Edits to a minibinder against a Streptomyces ester cyclase

Target, ester cyclase from Streptomyces: MDNKTLARRLLEETADHDRGPVYARHCTPDYVEHDPNMAQESVGLAEAARVYRELMEAFGLTHRAQSMVAEGDLVCARFVLRGRHTGAYQGNPPSGASFEATGHVTLRFDDGKIAESWFNWGLAGALRQLGSPPDTVL

Starting minibinder: SNYDVLSELWDMGMEYKENRDTTGKTFDEVVEEMQEKLEAYEEEYDVDEDDSEELQEDLEFIVAVFRVALA

This is the structural model for those sequences.
């Protein structure tokens, strides 16, 4: 299976609940994730998976790959993610609001596993949409 | 479900990592507890041999992740 197909599966596999650790097995144990939305410059797999699990529990995220390019061990994908605030998040009860965000990720593969990721996605816009129900900030 | 037990095992790793300075346990002791929890789950839900082998591989992966994180 080529890296582009693997990347699409990873992005588009849907979890209804706390399934982050299972998806993390598609990564190397020494995986490094870069995401400007996080406080740290980069995080390892344990922290990345915990953050993903919290987001999935609260928002039921779905991802769809829009376009992808691959060269060597790298896959770059443009994606859209959608969520709905149906679970408690960081002490806040669910609002029921929906949101959509766009983003890009570059994945570096090592022998069919993801070793490193660079995310850039519109978290601020998503939070704005959640902060103004039913009046999203759009 | 099998995803639920794996999430609990992952949580045990995170709990150790977050409380490393105050826990009285070593990480090897936590791994033993993870193994016991997986075995109890498999007995309770009558997990078949193929699924049991896959879950064991998943536990070993989780352990490898946390050994890296703790290094």
């Amino acid at each position: 299976m080529d890296n582009k197909t693997l990347a699409r599966r990873l992005l588009e596999e849907t979890a209804d609940h706390d399934r982050g650790p299972v998806y993390a097995r598609h990564c190397t144990p020494d995986y490094v994730e870069h995401d400007p939305n996080m406080a740290q410059e980069s995080v390892g797999l344990a922290e990345a998976a915990r953050v993903y699990r919290e987001l999935m529990e609260a928002f039921g995220l779905t991802h769809r790959a829009q376009s992808m390019v691959a060269e060597g061990d790298l896959v770059c994908a443009r994606f859209v993610l959608r969520g709905r605030h149906t679970g408690a998040y960081q002490g806040n009860p669910p609002s029921g609001a929906s949101f959509e965000a766009t983003g890009h990720v570059t994945l570096r593969f090592d022998d069919g596993k993801i070793a490193e990721s660079w995310f850039n996605w519109g978290l601020a816009g998503a939070l704005r949409q959640l902060g103004s129900p039913p009046d999203t900030v759009l | 479900s099998n995803y639920d037990v794996l999430s609990e095992l992952w949580d045990m790793g995170m709990e150790y990592k977050e409380n490393r300075d105050t826990t009285g346990k070593t990480f090897d002791e936590v791994v033993e507890e993870m193994q016991e929890k997986l075995e109890a789950y498999e007995e309770e839900y009558d997990v078949d041999e193929d699924d049991s082998e896959e879950l064991q591989e998943d536990l070993e992966f989780i352990v490898a992740v946390f050994r890296v994180a703790l290094a």

All structures and binding outcomes described here are computed predictions, not measurements.

Candidate 1. The edits E18R, E54R and D58E are made together in the starting design, the first baseline. The binder's Glu18, in helix 1, grazes the target's Arg50, while its Glu54 and Asp58, in helix 3, form salt bridges with the target's Arg25. When the edits are introduced, predicted binding is greatly weakened. No reliable pose emerges. Placing arginines opposite target arginines probably causes repulsion, although the edits cannot be judged separately.

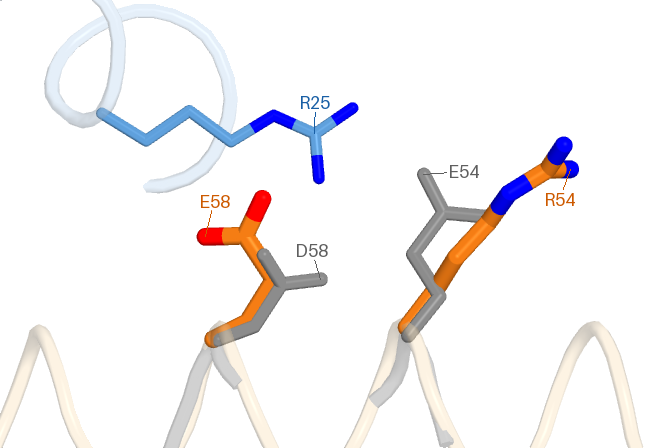
D58E and E54R near the target's Arg25, overlaid on the earlier pose, with old side chains gray, new ones orange and target residues blue. The close-ups each come from a single predicted structure, whose polar contacts are dashed; the discussion ignores those that don't recur across predictions.

Candidate 2. E18K alone replaces the glutamate at the edge of the target's Arg50. The variant, set against the baseline, is predicted to be a much weaker binder. Again the model cannot place it with confidence. Charge reversal here is enough to do the damage, presumably because lysine and Arg50 repel each other.

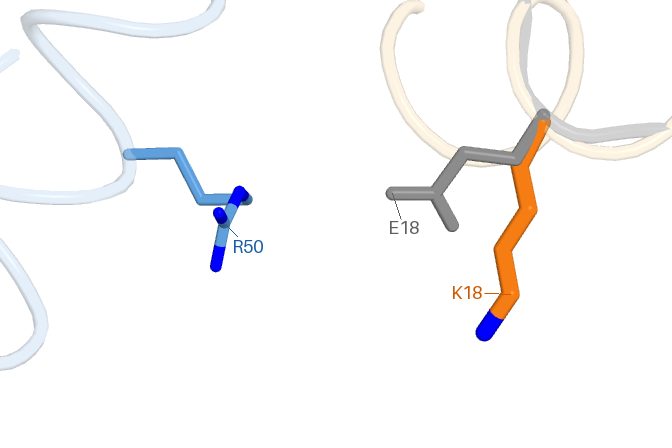
E18K beside the target's Arg50, overlaid on the earlier pose.

Candidate 3. E18D shortens the same glutamate by one methylene group and keeps its charge. Judged against the baseline, the edit confers greatly improved predicted binding and is carried forward. The binder's Asp18 forms a salt bridge with the target's Arg50, probably because the shorter, less flexible side chain holds its carboxylate in a better place. Nearby, the binder's Leu6, Trp10 and Lys17 gain contacts with the target's Pro21, Gly20 and Ala46, respectively, while some contact with the target's Leu45 and Pro29 is lost.

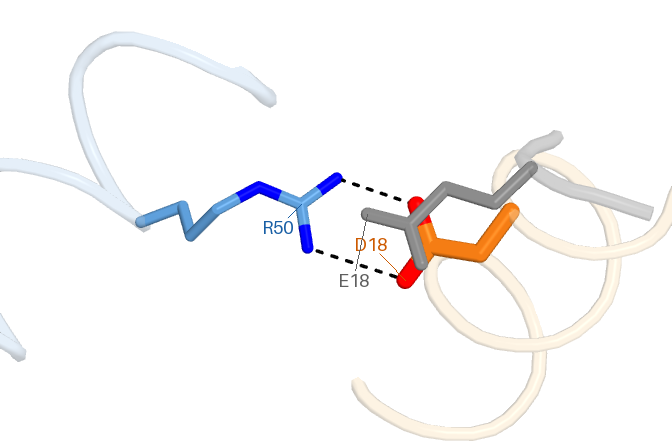
E18D and the target's Arg50.

Candidate 4. L6I, S7A and D11P all fall in helix 1. The binder's Leu6 rests on the target's Pro21, Ser7 brushes the target's Asp18 and Pro21, and Asp11 pairs with the target's Arg53. With these edits in the baseline, predicted binding is sharply weakened, and no dependable pose is found. Proline is the leading suspect, since it removes the charge that pairs with Arg53 and tends to disrupt a helix, but it is not tested alone.

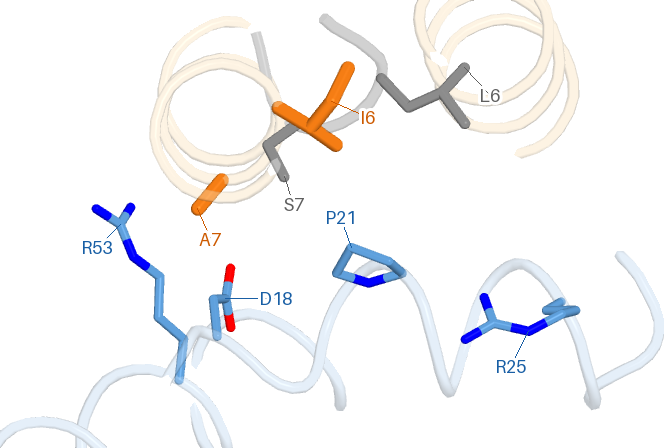
S7A and L6I, with the target's Asp18, Pro21, Arg25 and Arg53.

Candidate 5. D18L puts a nonpolar side chain of similar size in place of the binder aspartate paired with the target's Arg50. The variant is expected to bind far more weakly than the baseline. Leu18 finds no lasting partner, and the binder's Trp10 loses the target's Ala46. Taken with the glutamate and lysine variants, this suggests that the position needs both a negative charge and a short reach.

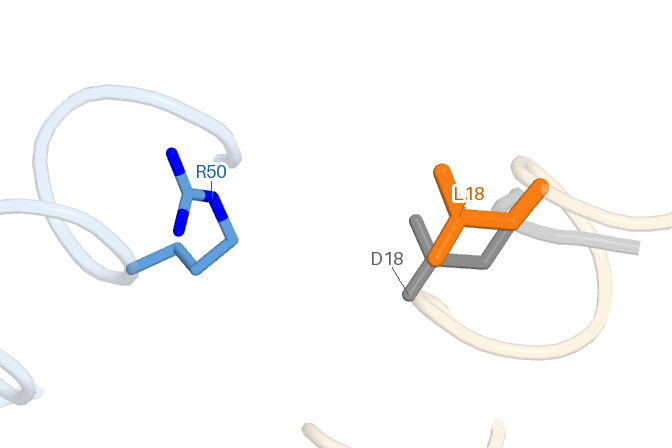
D18L and the target's Arg50.

Candidate 6. Y3F, D18S and V65E are combined. In the baseline, the binder's Tyr3 lies against the target's Val22, Asp18 pairs with the target's Arg50, and Val65, in helix 3, covers the target's Pro29 and Leu45. The set confers greatly diminished predicted binding, with no trustworthy pose. Losing the salt bridge and pressing a carboxylate against a nonpolar patch are both plausible causes. The effect of removing the tyrosine hydroxyl cannot be separated from them.

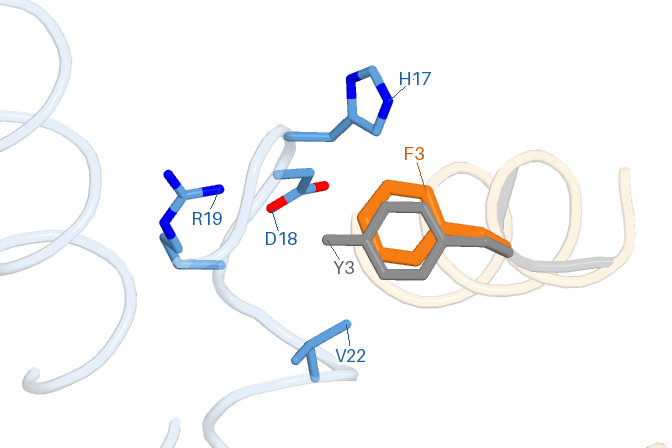
Y3F overlaid on the earlier pose, with the target's His17, Asp18, Arg19 and Val22.

Candidate 7. M14L changes a helix 1 methionine that spans the target's Ala46 and Arg50. When it is introduced into the baseline, modelled binding is weakened. Leu14 keeps Ala46 but no longer reaches Arg50, and the binder's Trp10 and Lys17 lose the target's Gly20 and Ala46, respectively. A long, unbranched side chain seems better able to lie along the arginine.

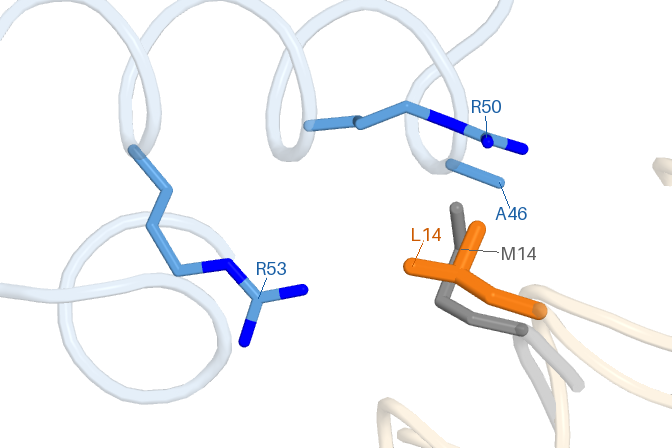
M14L, with the target's Ala46, Arg50 and Arg53.

Candidate 8. A64M enlarges a helix 3 alanine that sits against Pro29, in a target loop. The variant is a weaker predicted binder than the baseline. Met64 still touches Pro29 but gains no new partner, and the binder's Trp10 loses the target's Ala46. The extra bulk may shift the binder a little, though the contacts give no firm explanation.

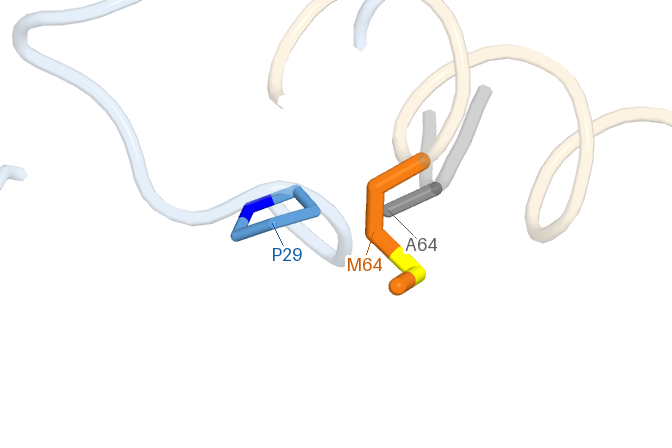
A64M and the target's Pro29.

Candidate 9. D11G, K17F and D58N each remove a charge. The binder's Asp11 and Asp58 pair with the target's Arg53 and Arg25, respectively. Its Lys17 touches the target's Ala46 and pairs with Glu47, but also lies near the like-charged Arg50. Together the edits confer much poorer predicted binding than the baseline, and the pose becomes uncertain. The loss of the acidic partners is a likely cause, and glycine may also loosen helix 1.

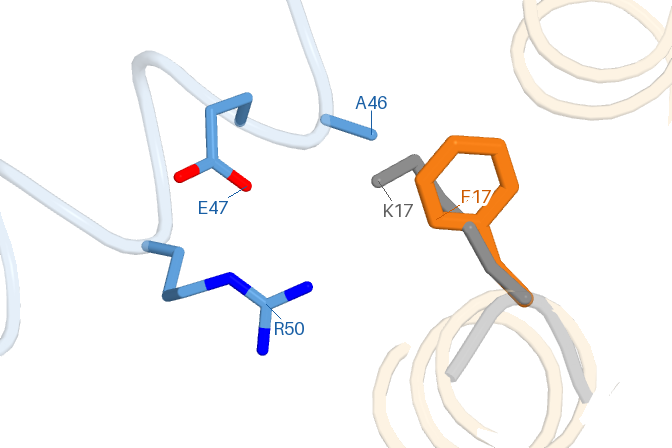
K17F overlaid on the earlier pose, with the target's Ala46, Glu47 and Arg50.

Candidate 10. K17L replaces that same lysine between the target's Glu47 and Arg50. It comes with D21N in a binder loop and E42I in helix 2, where neither old residue has a steady contact with the target. When these edits are introduced, predicted binding is improved, and all three join the baseline. Leu17 only skims the target's Ala46 and Arg50, and Asn21 and Ile42 stay out of the interface. Relief of repulsion from Arg50 may outweigh the lost salt bridge, but the other edits could also contribute through the binder's fold or overall charge.

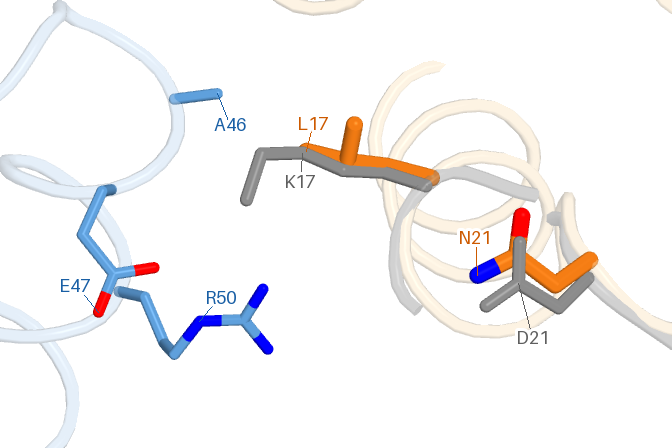
K17L and D21N, with the target's Ala46, Glu47 and Arg50.

Candidate 11. L17T exchanges the leucine that skims the target's Ala46 and Arg50 for a smaller, polar residue. The variant is predicted to bind more weakly than the baseline. Thr17 makes no persistent contact. The leucine's light touch may therefore be useful, or threonine, which branches close to the backbone, may suit the helix less well.

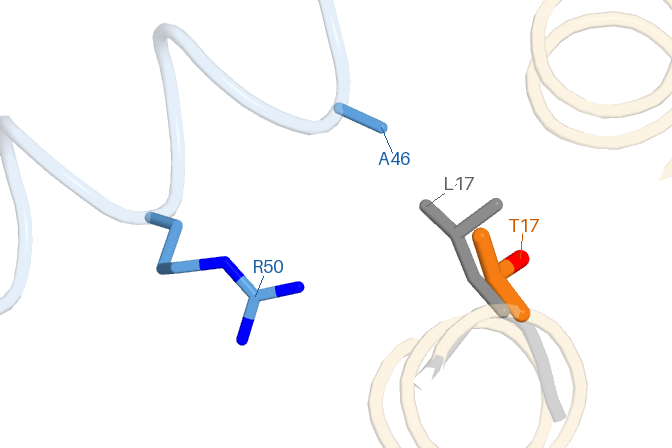
L17T, with the target's Ala46 and Arg50.

Candidate 12. E54Q neutralizes a binder glutamate that, in the present baseline, is only marginally in contact with the target's Arg25. The edit confers essentially no change in predicted binding and is not kept. Gln54 has no stable partner. The charge here appears dispensable, probably because the binder's Asp58 already pairs with Arg25.

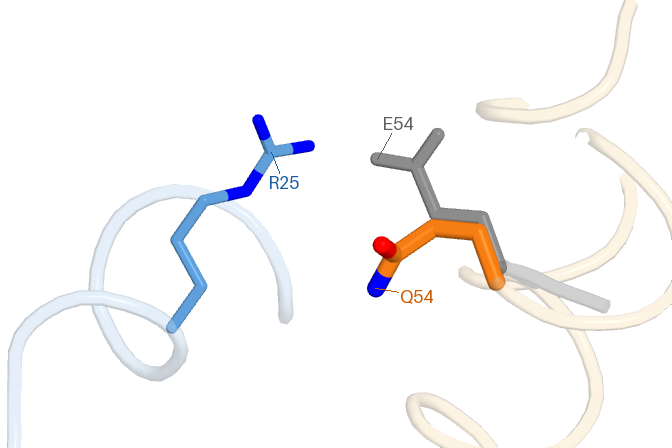
E54Q and the target's Arg25.

Candidate 13. S7E, W10I and F61I alter both contact helices. The binder's Ser7 lightly meets the target's Arg19, Gly20 and Pro21. Trp10 lies across the target's Pro21, Ala24, Ala46 and Ala49, and Phe61 covers the target's Ala24, Arg25, Cys27 and Pro29. With these edits, predicted binding falls far below the baseline. The binder takes a different pose, in which Glu7 pairs with the target's Lys113, Ile10 keeps only Ala24, and Ile61 meets Pro29 and Leu45. Isoleucine probably cannot replace the broad face of tryptophan, although no variant isolates that edit.

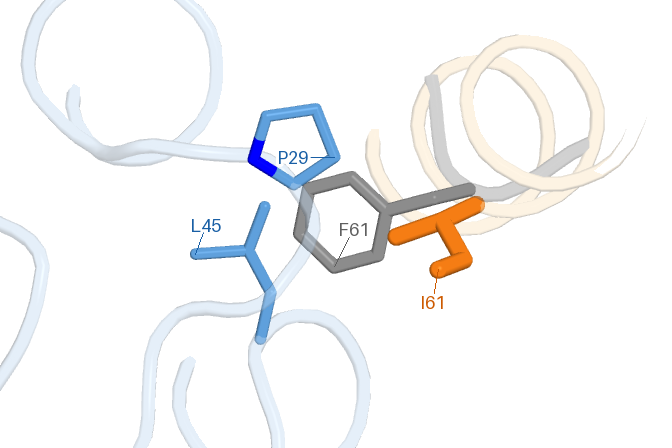
F61I, with the old binder overlaid on the new pose and the target's Pro29 and Leu45 drawn.

Candidate 14. V68W enlarges a valine near the end of helix 3 that rests against the target's Asp30. The variant, set against the baseline, is a weaker binder in the prediction. Trp68 touches the same aspartate and nothing new. The contacts do not explain the decline, but the larger ring evidently finds no added grip on this loop.

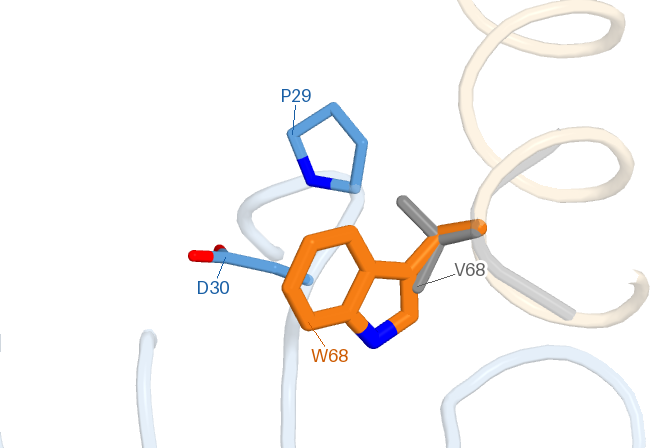
V68W, with the target's Pro29 and Asp30.

Candidate 15. D11A, M14I and E54M are made together. The binder's Asp11 pairs with the target's Arg53, Met14 spans the target's Ala46 and Arg50, and Glu54 grazes the target's Arg25. Judged against the baseline, the set confers greatly diminished predicted binding. Ala11 hardly reaches Arg53, Ile14 keeps Arg50 but loses Ala46, and Met54 has no regular partner. Since the charge at position 54 could be removed without cost, the helix 1 edits are the likelier causes.

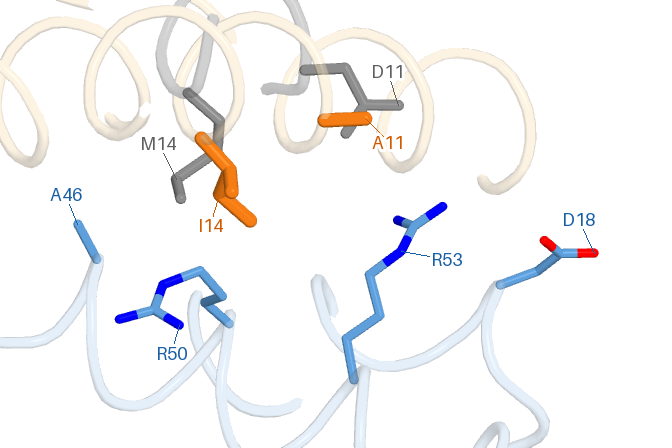
M14I and D11A, with the target's Asp18, Ala46, Arg50 and Arg53.

Candidate 16. E32G, E54Q and F61A are combined. The binder's Glu32, in helix 2, lies outside the interface, Glu54 grazes the target's Arg25, and Phe61 covers the target's Ala24, Arg25, Cys27 and Pro29. When the edits are introduced, predicted binding is improved, and all three are carried forward. Gly32 remains out of contact, Gln54 settles against Arg25, and Ala61 touches only Ala24. The binder's Trp10 trades Ala24 for the target's Gly20 and Leu45, and Tyr3 gains the target's Pro21, while Val65 and Phe66 lose the target's Pro29 and Ala46, respectively. Removing the phenyl ring may let the helices reseat. E54Q was neutral alone, which points toward the other edits or the combination without singling out any one.

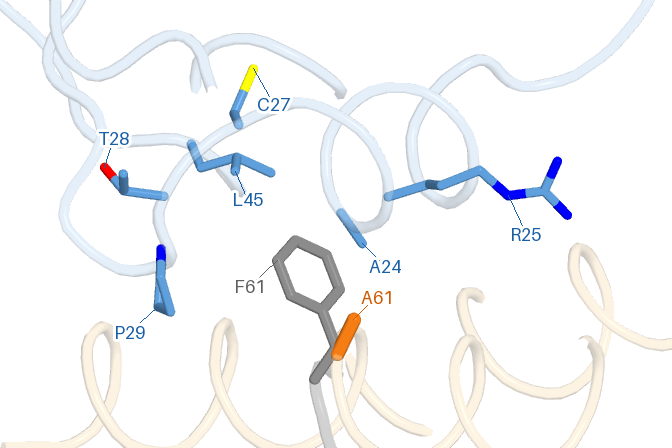
F61A, with the target's Ala24, Arg25, Cys27, Thr28, Pro29 and Leu45.

Candidate 17. L17Y places an aromatic ring where the binder's leucine skims the target's Ala46 and Arg50. The variant is predicted to bind about as well as the baseline, which keeps its leucine. Tyr17 makes only glancing contact with the target's Glu47 and Arg50. This peripheral site seems to accept different large, uncharged side chains.

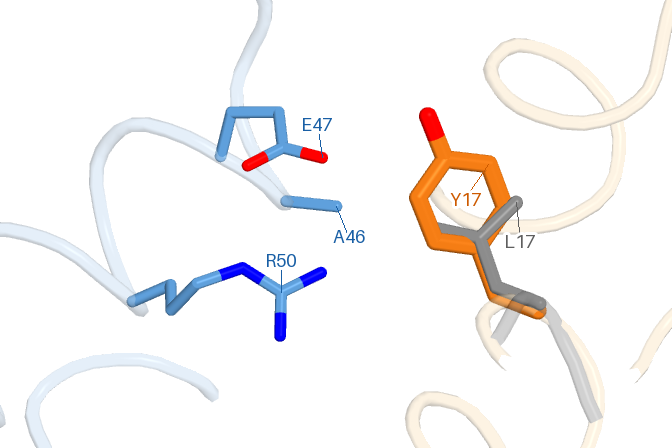
L17Y, with the target's Ala46, Glu47 and Arg50.

Candidate 18. D4Y, D58E and V65L come together. The binder's Asp4 has no steady target contact, Asp58 pairs with the target's Arg25, and Val65 lies on the target's Ala24 and Leu45. The set confers much weaker predicted binding than the baseline. Tyr4 stays out of contact, Glu58 keeps the salt bridge and leans on Arg25, and Leu65 keeps the valine's partners, but the binder's Gln54 loses Arg25. Longer side chains may crowd helix 3 against the target, though such modest contact changes do not account for so large a decline.

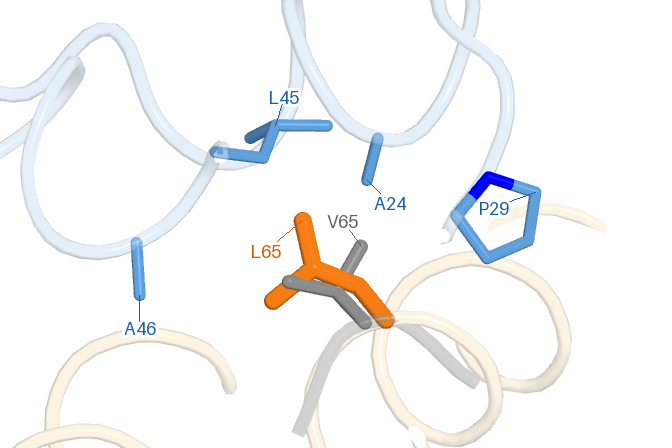
V65L, with the target's Ala24, Pro29, Leu45 and Ala46.

The best design overall is candidate 16, which carries K17L, E18D, D21N, E32G, E42I, E54Q and F61A. Its modelled interface is confident, and it is predicted to bind far better than the starting design.

Final minibinder: SNYDVLSELWDMGMEYLDNRNTTGKTFDEVVGEMQEKLEAYIEEYDVDEDDSEQLQEDLEAIVAVFRVALA

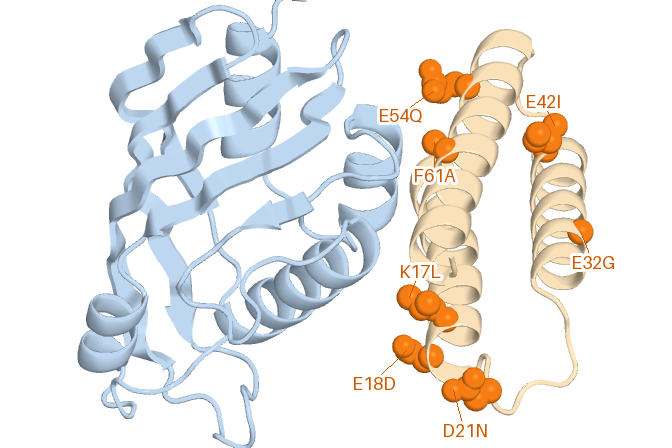
The final complex, with the target pale blue, the binder pale orange and the side chains that differ from the start as orange spheres.

The predictions favor a binder that meets the target's helical arginines with short acidic side chains. The clearest case is the binder's Asp18 opposite Arg50, where glutamate, leucine and lysine all fare much worse. Asp11 pairs with Arg53 and Asp58 with Arg25, though the evidence for keeping them comes only from combined edits. Position 54 can be a neutral glutamine.

Between these charges, the favored surface is largely nonpolar. The binder's Trp10 spreads over the target's Gly20, Pro21, Leu45, Ala46 and Ala49. Leu6 and Tyr3 flank the target's Pro21, and Tyr3 also forms a hydrogen bond to the backbone of the target's Asp18. Methionine is preferred to leucine at position 14, beside Arg50, and leucine or tyrosine suits position 17. On helix 3, the small Ala61, Ala64, Val65 and Val68 lie along the target's Ala24, Leu45, Pro29 and Asp30.

The predictions disfavor positive charge facing the arginines, threonine at position 17 and added bulk at positions 64 and 68. Less certainly, they argue against proline or glycine at position 11, a smaller residue at position 10, and a charged or longer side chain at position 65.